Mutating a nanobody against a DUF4286 family protein

The target was a DUF4286 family protein from Alphaproteobacteria: MAEYKLLVLSNPVDGQDEEFNHWYDTVHLPDVLAVDGVVGAERFRLLSGDRWRYLAIYSLECDDPASVEAELMARAGTERMQMSAAFNLSDFFMGSAQSLAPYRPA

The starting nanobody, numbered sequentially along its chain, was: EVQLVESGGGLVQPGGSLRLSCAASGGLSDLSAVGWFRQAPGKEREFVAAIQLRYGITAYADSVKGRFTISADNSKNTAYLQMNSLKPEDTAVYYCAKLDYGGDDDWGQGTLVTVSS

All structures and effects reported here came from computational prediction, and none was measured.

The predicted interaction between the target and the Tyr55Gln/Leu99Arg/Asp100Leu mutant suffered, and no reliable binding mode emerged. In the starting nanobody, which served as the first template, Tyr55 in CDR2 lay against the target's Met73 and Phe92. In CDR3, the backbone of Leu99 hydrogen-bonded to target Ser90, while Asp100 grazed Asn88 and Ser90. Removing an aromatic ring from a hydrophobic patch was a plausible cost, but the mutations could not be judged separately.

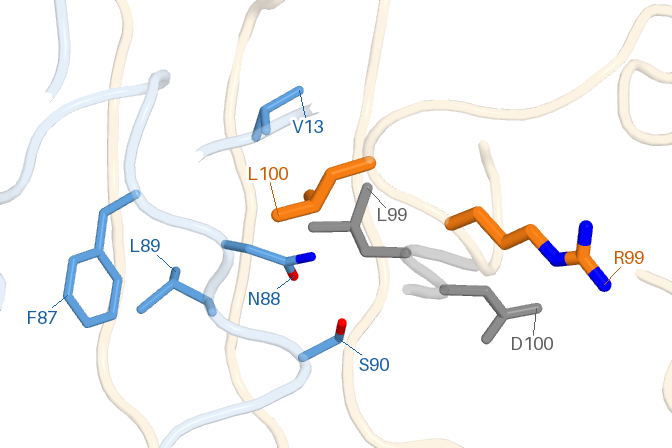
Asp100Leu and Leu99Arg, overlaid on the template's pose near target residues Asn88, Leu89 and Ser90, with old side chains gray, new ones orange and the target blue. Here and below, any dashes link polar atoms that lie close in one sampled model; some don't hold up in repeat predictions, and the text doesn't count them.

With Tyr55Lys/Asp100Asn/Gly103Tyr, predicted binding got worse, and the model again could not place the nanobody with confidence. Lysine put a charge where the ring had met the target's Met73 and Phe92, asparagine removed the charge at position 100, and a bulky tyrosine replaced a CDR3 glycine that had only brushed target Asp14. The loss of Tyr55, shared with the previous mutant, made it a suspect without proving it responsible.

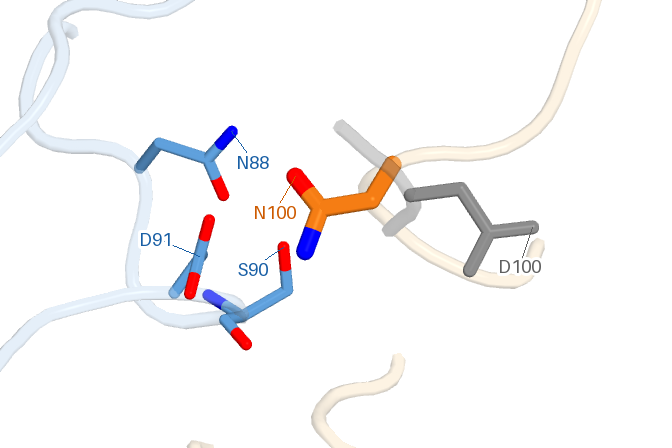
Asp100Asn, overlaid on the template's pose beside target residues Asn88, Ser90 and Asp91.

The predicted outcome of Ala50Met/Ile57Val/Leu99Ser was a loss, with no trustworthy complex to inspect. In the template's CDR2, Ala50 just reached the target's Leu89, and Ile57 nestled among Met73, Ala76 and Leu89. Methionine may have crowded this region, valine may have underfilled it, or serine may have loosened CDR3.

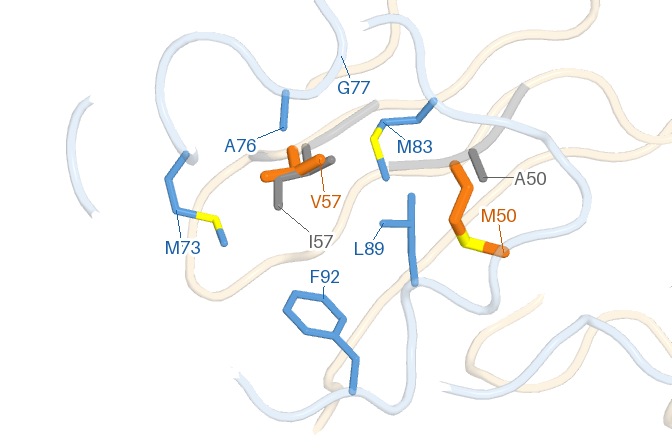
Ile57Val and Ala50Met, with target residues including Met73, Ala76 and Leu89.

Here Thr58Phe alone lowered predicted binding and left the docking uncertain. Thr58 in CDR2 had formed a hydrogen bond to the backbone of target Gly77. A phenyl ring is much larger and has no hydroxyl, so the result suggested that a small polar residue better suited this stretch of backbone.

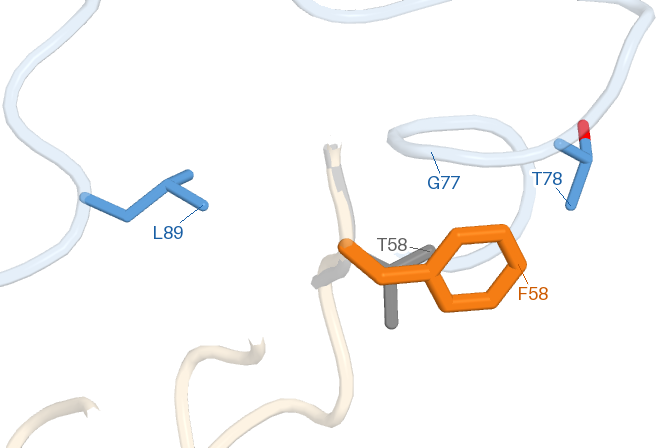
Thr58Phe beside target residues Gly77, Thr78 and Leu89.

Relative to the template, Ala33Gln/Leu99Ile reduced predicted binding, and it too lacked a dependable pose. Ala33 in CDR1 had rested on the target's Leu89 and Ser90, where a long polar glutamine may not have fitted. Isoleucine, which branches next to the main chain, could also have disturbed the backbone bond from position 99 to Ser90.

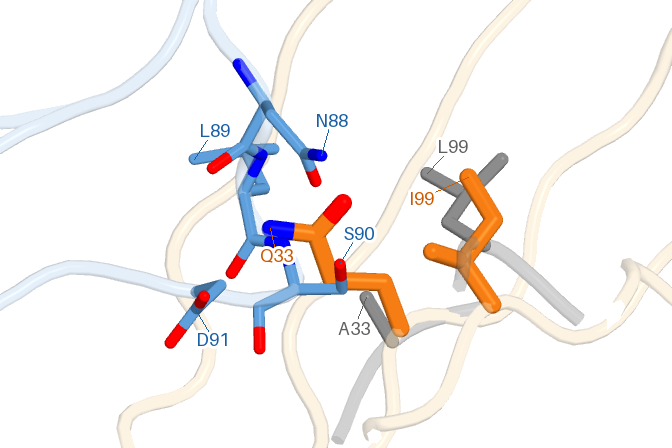
Ala33Gln and Leu99Ile, overlaid on the template's pose near target residues Leu89 and Ser90.

The modelled interaction between the target and the Gln52Asn mutant benefited. Gln52 in CDR2 had lain against the target's Leu89 and Phe92. Asparagine kept these contacts and added a hydrogen bond to the Leu89 backbone, presumably because the shorter side chain placed its amide at a suitable distance. The gain came even though the nanobody's Ser32 lost its bond to the backbone of target Ser90. This mutant became the template.

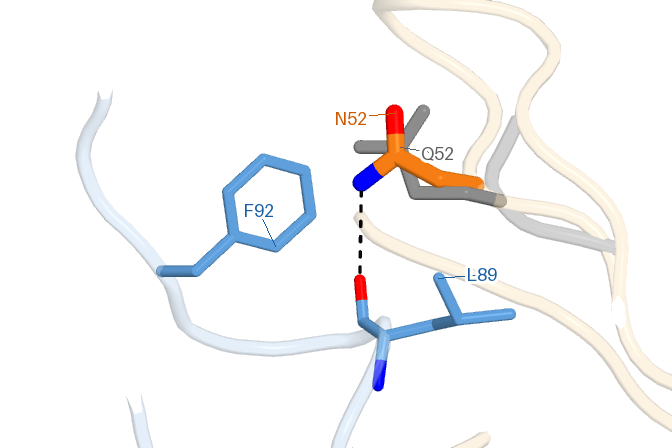
Gln52Asn with target residues Leu89 and Phe92.

When it came to Ser32Pro/Tyr101Asn, predicted binding got better. Proline in CDR1 sat against target Ser90 as serine had, and with the serine's hydrogen bond already gone, it may have stiffened the loop at little cost. In CDR3, Tyr101 had leaned on the target's Val13 and Asn88, whereas asparagine only skimmed Asn88. The contacts therefore did not explain the gain, and neither mutation could be credited alone. Both were carried forward.

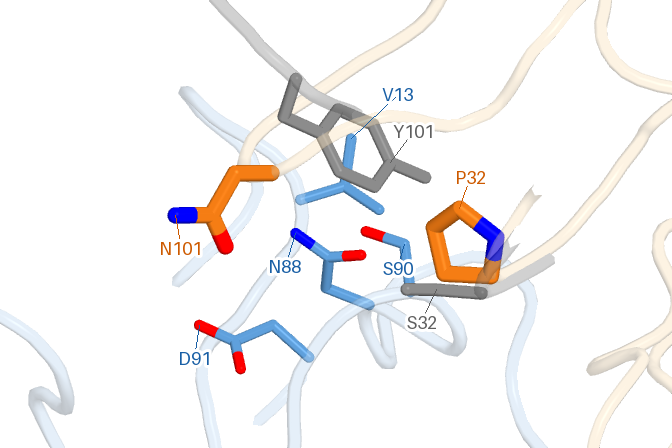
Tyr101Asn and Ser32Pro, with target residues including Val13, Asn88 and Ser90.

The computed outcome of Ile51Leu for engagement of the target was essentially no change. Ile51 in CDR2 had made marginal contact with target Leu89, and leucine made no consistent contact, as befitted a position contributing little to the interface. The template was retained.

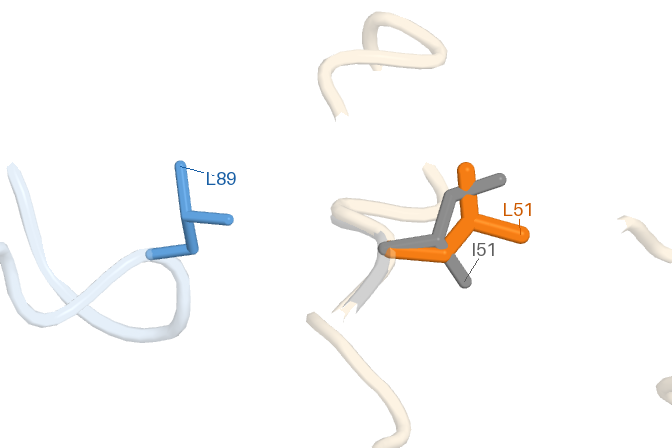
Ile51Leu near target Leu89.

Asp100Glu/Gly102Tyr kept predicted binding about steady. Glutamate, like aspartate, only grazed target Ser90. Tyrosine reached target Val13 from a CDR3 position that had made no lasting contact, but the added hydrophobic packing brought no net benefit, and the pair was not adopted.

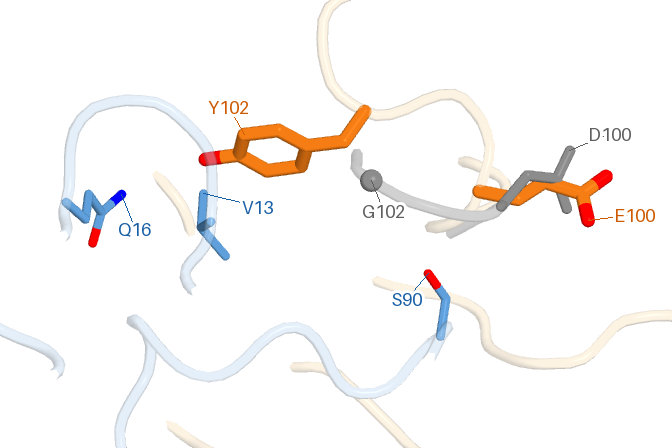
Gly102Tyr and Asp100Glu near target residues Val13, Gln16 and Ser90, with the template overlaid on the mutant's pose.

Ile51Leu/Leu99Pro/Gly103Glu improved on the predicted binding of the template. The new residues themselves touched little: Leu51 brushed target Leu89, Glu103 had no stable partner, and Pro99 skimmed Val13 and Ser90 without the backbone hydrogen bond that leucine had made. The gains lay elsewhere, as the nanobody's Asp100 now packed against and hydrogen-bonded to target Asn88, and Ala33 regained contact with Leu89. Proline restricts the backbone and may have positioned the neighbouring aspartate. Ile51Leu had been neutral alone, which pointed towards the CDR3 mutations without separating them. All three entered the template.

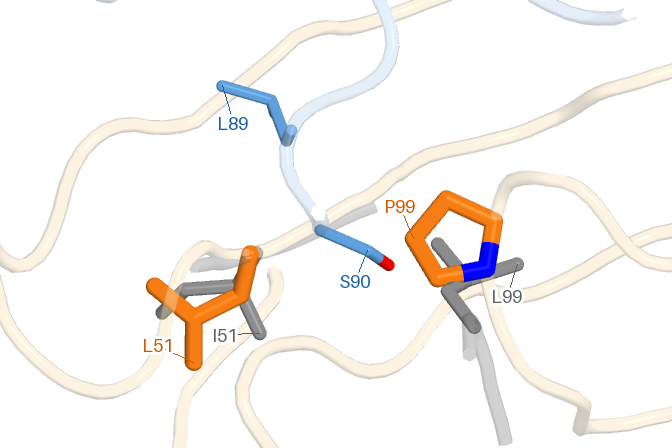
Leu99Pro and Ile51Leu, with target residues Leu89 and Ser90.

The predicted interaction between the target and the Pro99Ile mutant suffered. Isoleucine rested more fully on target Ser90 than proline had, so direct contact was a poor guide here. This single mutation supported the inference that proline mattered through the shape it gave CDR3, and Pro99 was kept.

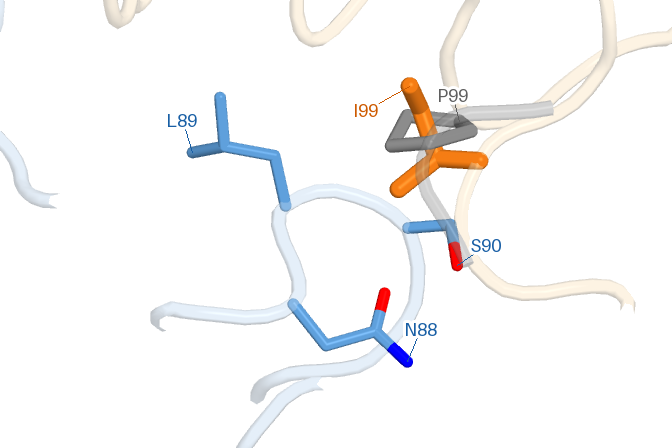
Pro99Ile beside target residues Asn88, Leu89 and Ser90.

With Ile57Leu, predicted binding got far worse. Leucine preserved the contacts with the target's Met73, Ala76 and Leu89 and also reached Phe92, so lost contacts could not account for the drop. The two residues differ only in where they branch, which suggested that this hydrophobic site was sensitive to shape. The earlier decline of the mutant containing Ile57Val was consistent with that reading.

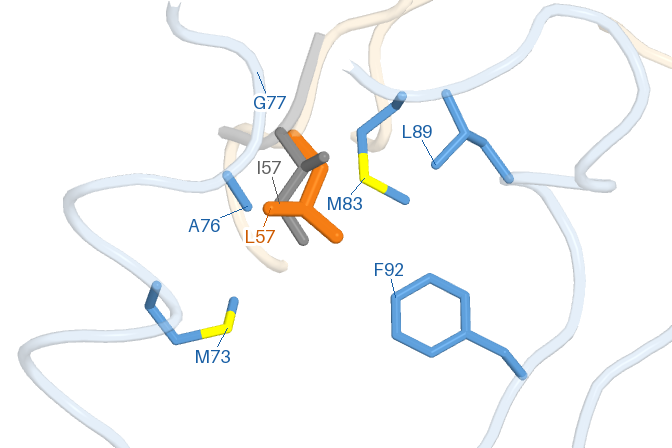
Ile57Leu among target residues including Met73, Ala76, Leu89 and Phe92.

The predicted outcome of Pro32Ile/Thr58Gln/Asp100His was a large loss. Isoleucine maintained the contact with target Ser90, but glutamine gave up the bond to the Gly77 backbone and only brushed Ala76, Gly77 and Met83. Histidine stayed against Asn88 without hydrogen-bonding to it. The missing bonds were the likeliest cause, although their shares were unknown; evidently a polar side chain was not enough to preserve either.

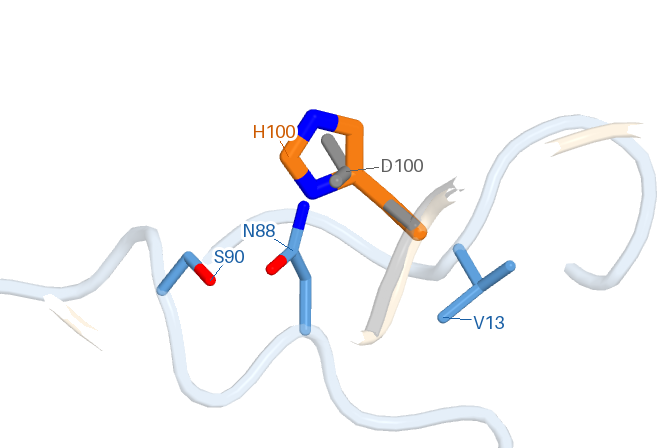
Asp100His with target residues Val13, Asn88 and Ser90.

Here Ala59Val left predicted binding roughly level. Ala59 in CDR2 had touched target Met83, and the larger valine extended to Ser84 and Ala85. At the same time, the nanobody's Ile57 lost its packing on Met73, and framework residue Lys65 its packing on Gln82. The extra bulk appeared to trade some contacts for others, and the template kept alanine.

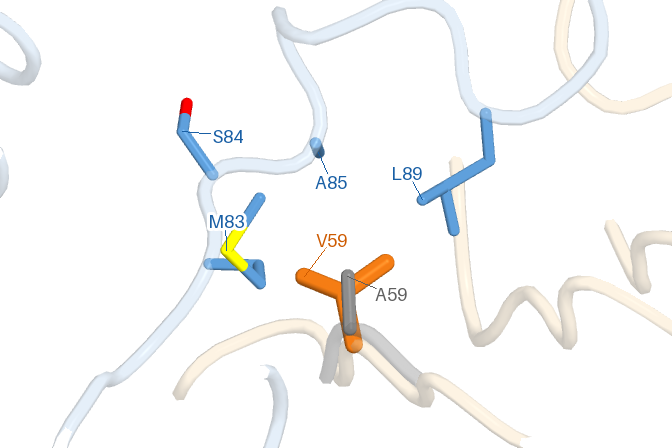
Ala59Val with target residues Met83, Ser84, Ala85 and Leu89.

Relative to the template, Pro32Lys did essentially nothing to predicted binding. Lysine still lay against target Ser90, although its positive charge came close to that of target Arg51. Position 32 thus seemed tolerant, and proline, though retained, did not appear essential.

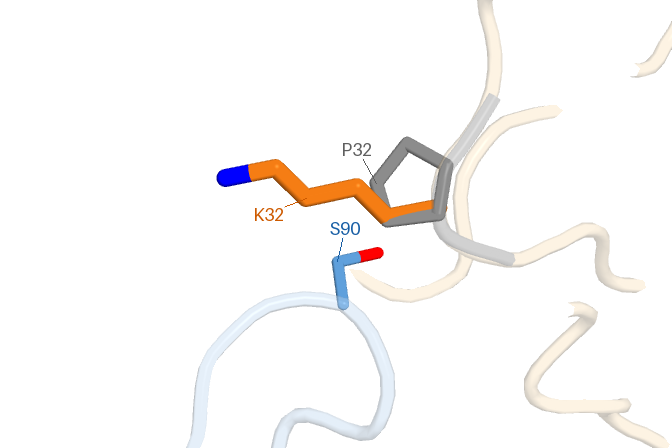
Pro32Lys beside target Ser90.

The modelled interaction between the target and the Asp100Glu/Gly102Tyr mutant, now built on the newer template, suffered severely. Neither new residue held a contact, and the hydrogen bond to target Asn88 disappeared. The nanobody's Pro99 settled on Ser90, but Ala33 lost Leu89, Asn52 lost its packing on Leu89 and Phe92, and Glu103 approached the like-charged target Asp14. The same pair had been neutral while Asp100 was only loosely engaged. Once that residue bonded to Asn88, lengthening it probably became costly, although Tyr102 may also have shifted the loop.

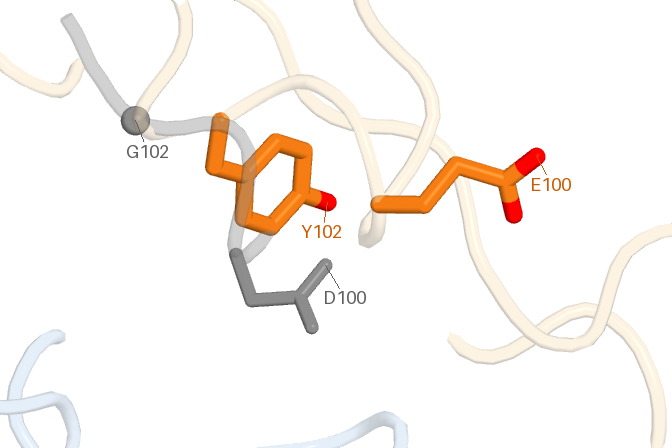
Asp100Glu and Gly102Tyr, with the template overlaid on the mutant's pose and no target residue near enough to be drawn.

The best design overall carried Ser32Pro/Ile51Leu/Gln52Asn/Leu99Pro/Tyr101Asn/Gly103Glu. Its predicted binding was far better than that of the starting nanobody, although the modelled interface was only moderately confident.

Its sequence was: EVQLVESGGGLVQPGGSLRLSCAASGGLSDLPAVGWFRQAPGKEREFVAALNLRYGITAYADSVKGRFTISADNSKNTAYLQMNSLKPEDTAVYYCAKPDNGEDDDWGQGTLVTVSS

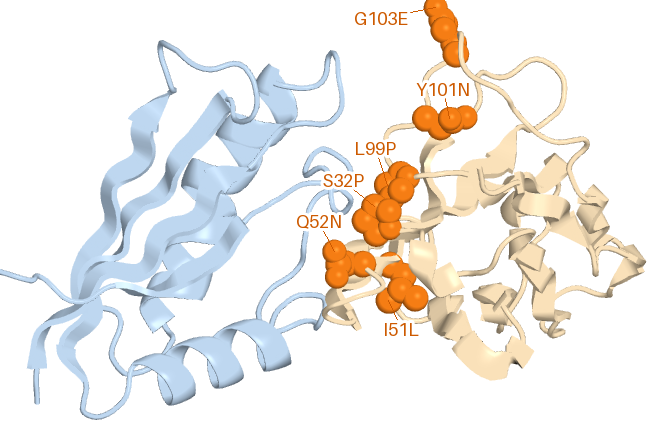
The final complex, with the target pale blue, the nanobody pale orange and the side chains that differ from the start as orange spheres.

On this largely loop-built site, the predictions favoured closely fitting hydrophobic residues alongside short polar ones. The target's Met73, Ala76, Leu89 and Phe92 were covered by the nanobody's Ile57, where isoleucine was clearly preferred to leucine, and by Tyr55 and the small Ala33, both changed only in combination. Asn52 and Thr58 bonded to the target backbone at Leu89 and Gly77, and Asp100 bonded to Asn88, apparently helped by Pro99. Ala59 and the untested framework residues Phe47 and Lys65 completed the interface at Met83, Ala85 and Gln82. Positions 32, 51 and 59 tolerated some change. The predictions argued against enlarging the short hydrogen-bonding residues, altering the branching at position 57, replacing Pro99 with isoleucine, or adding bulk merely to touch more of the target.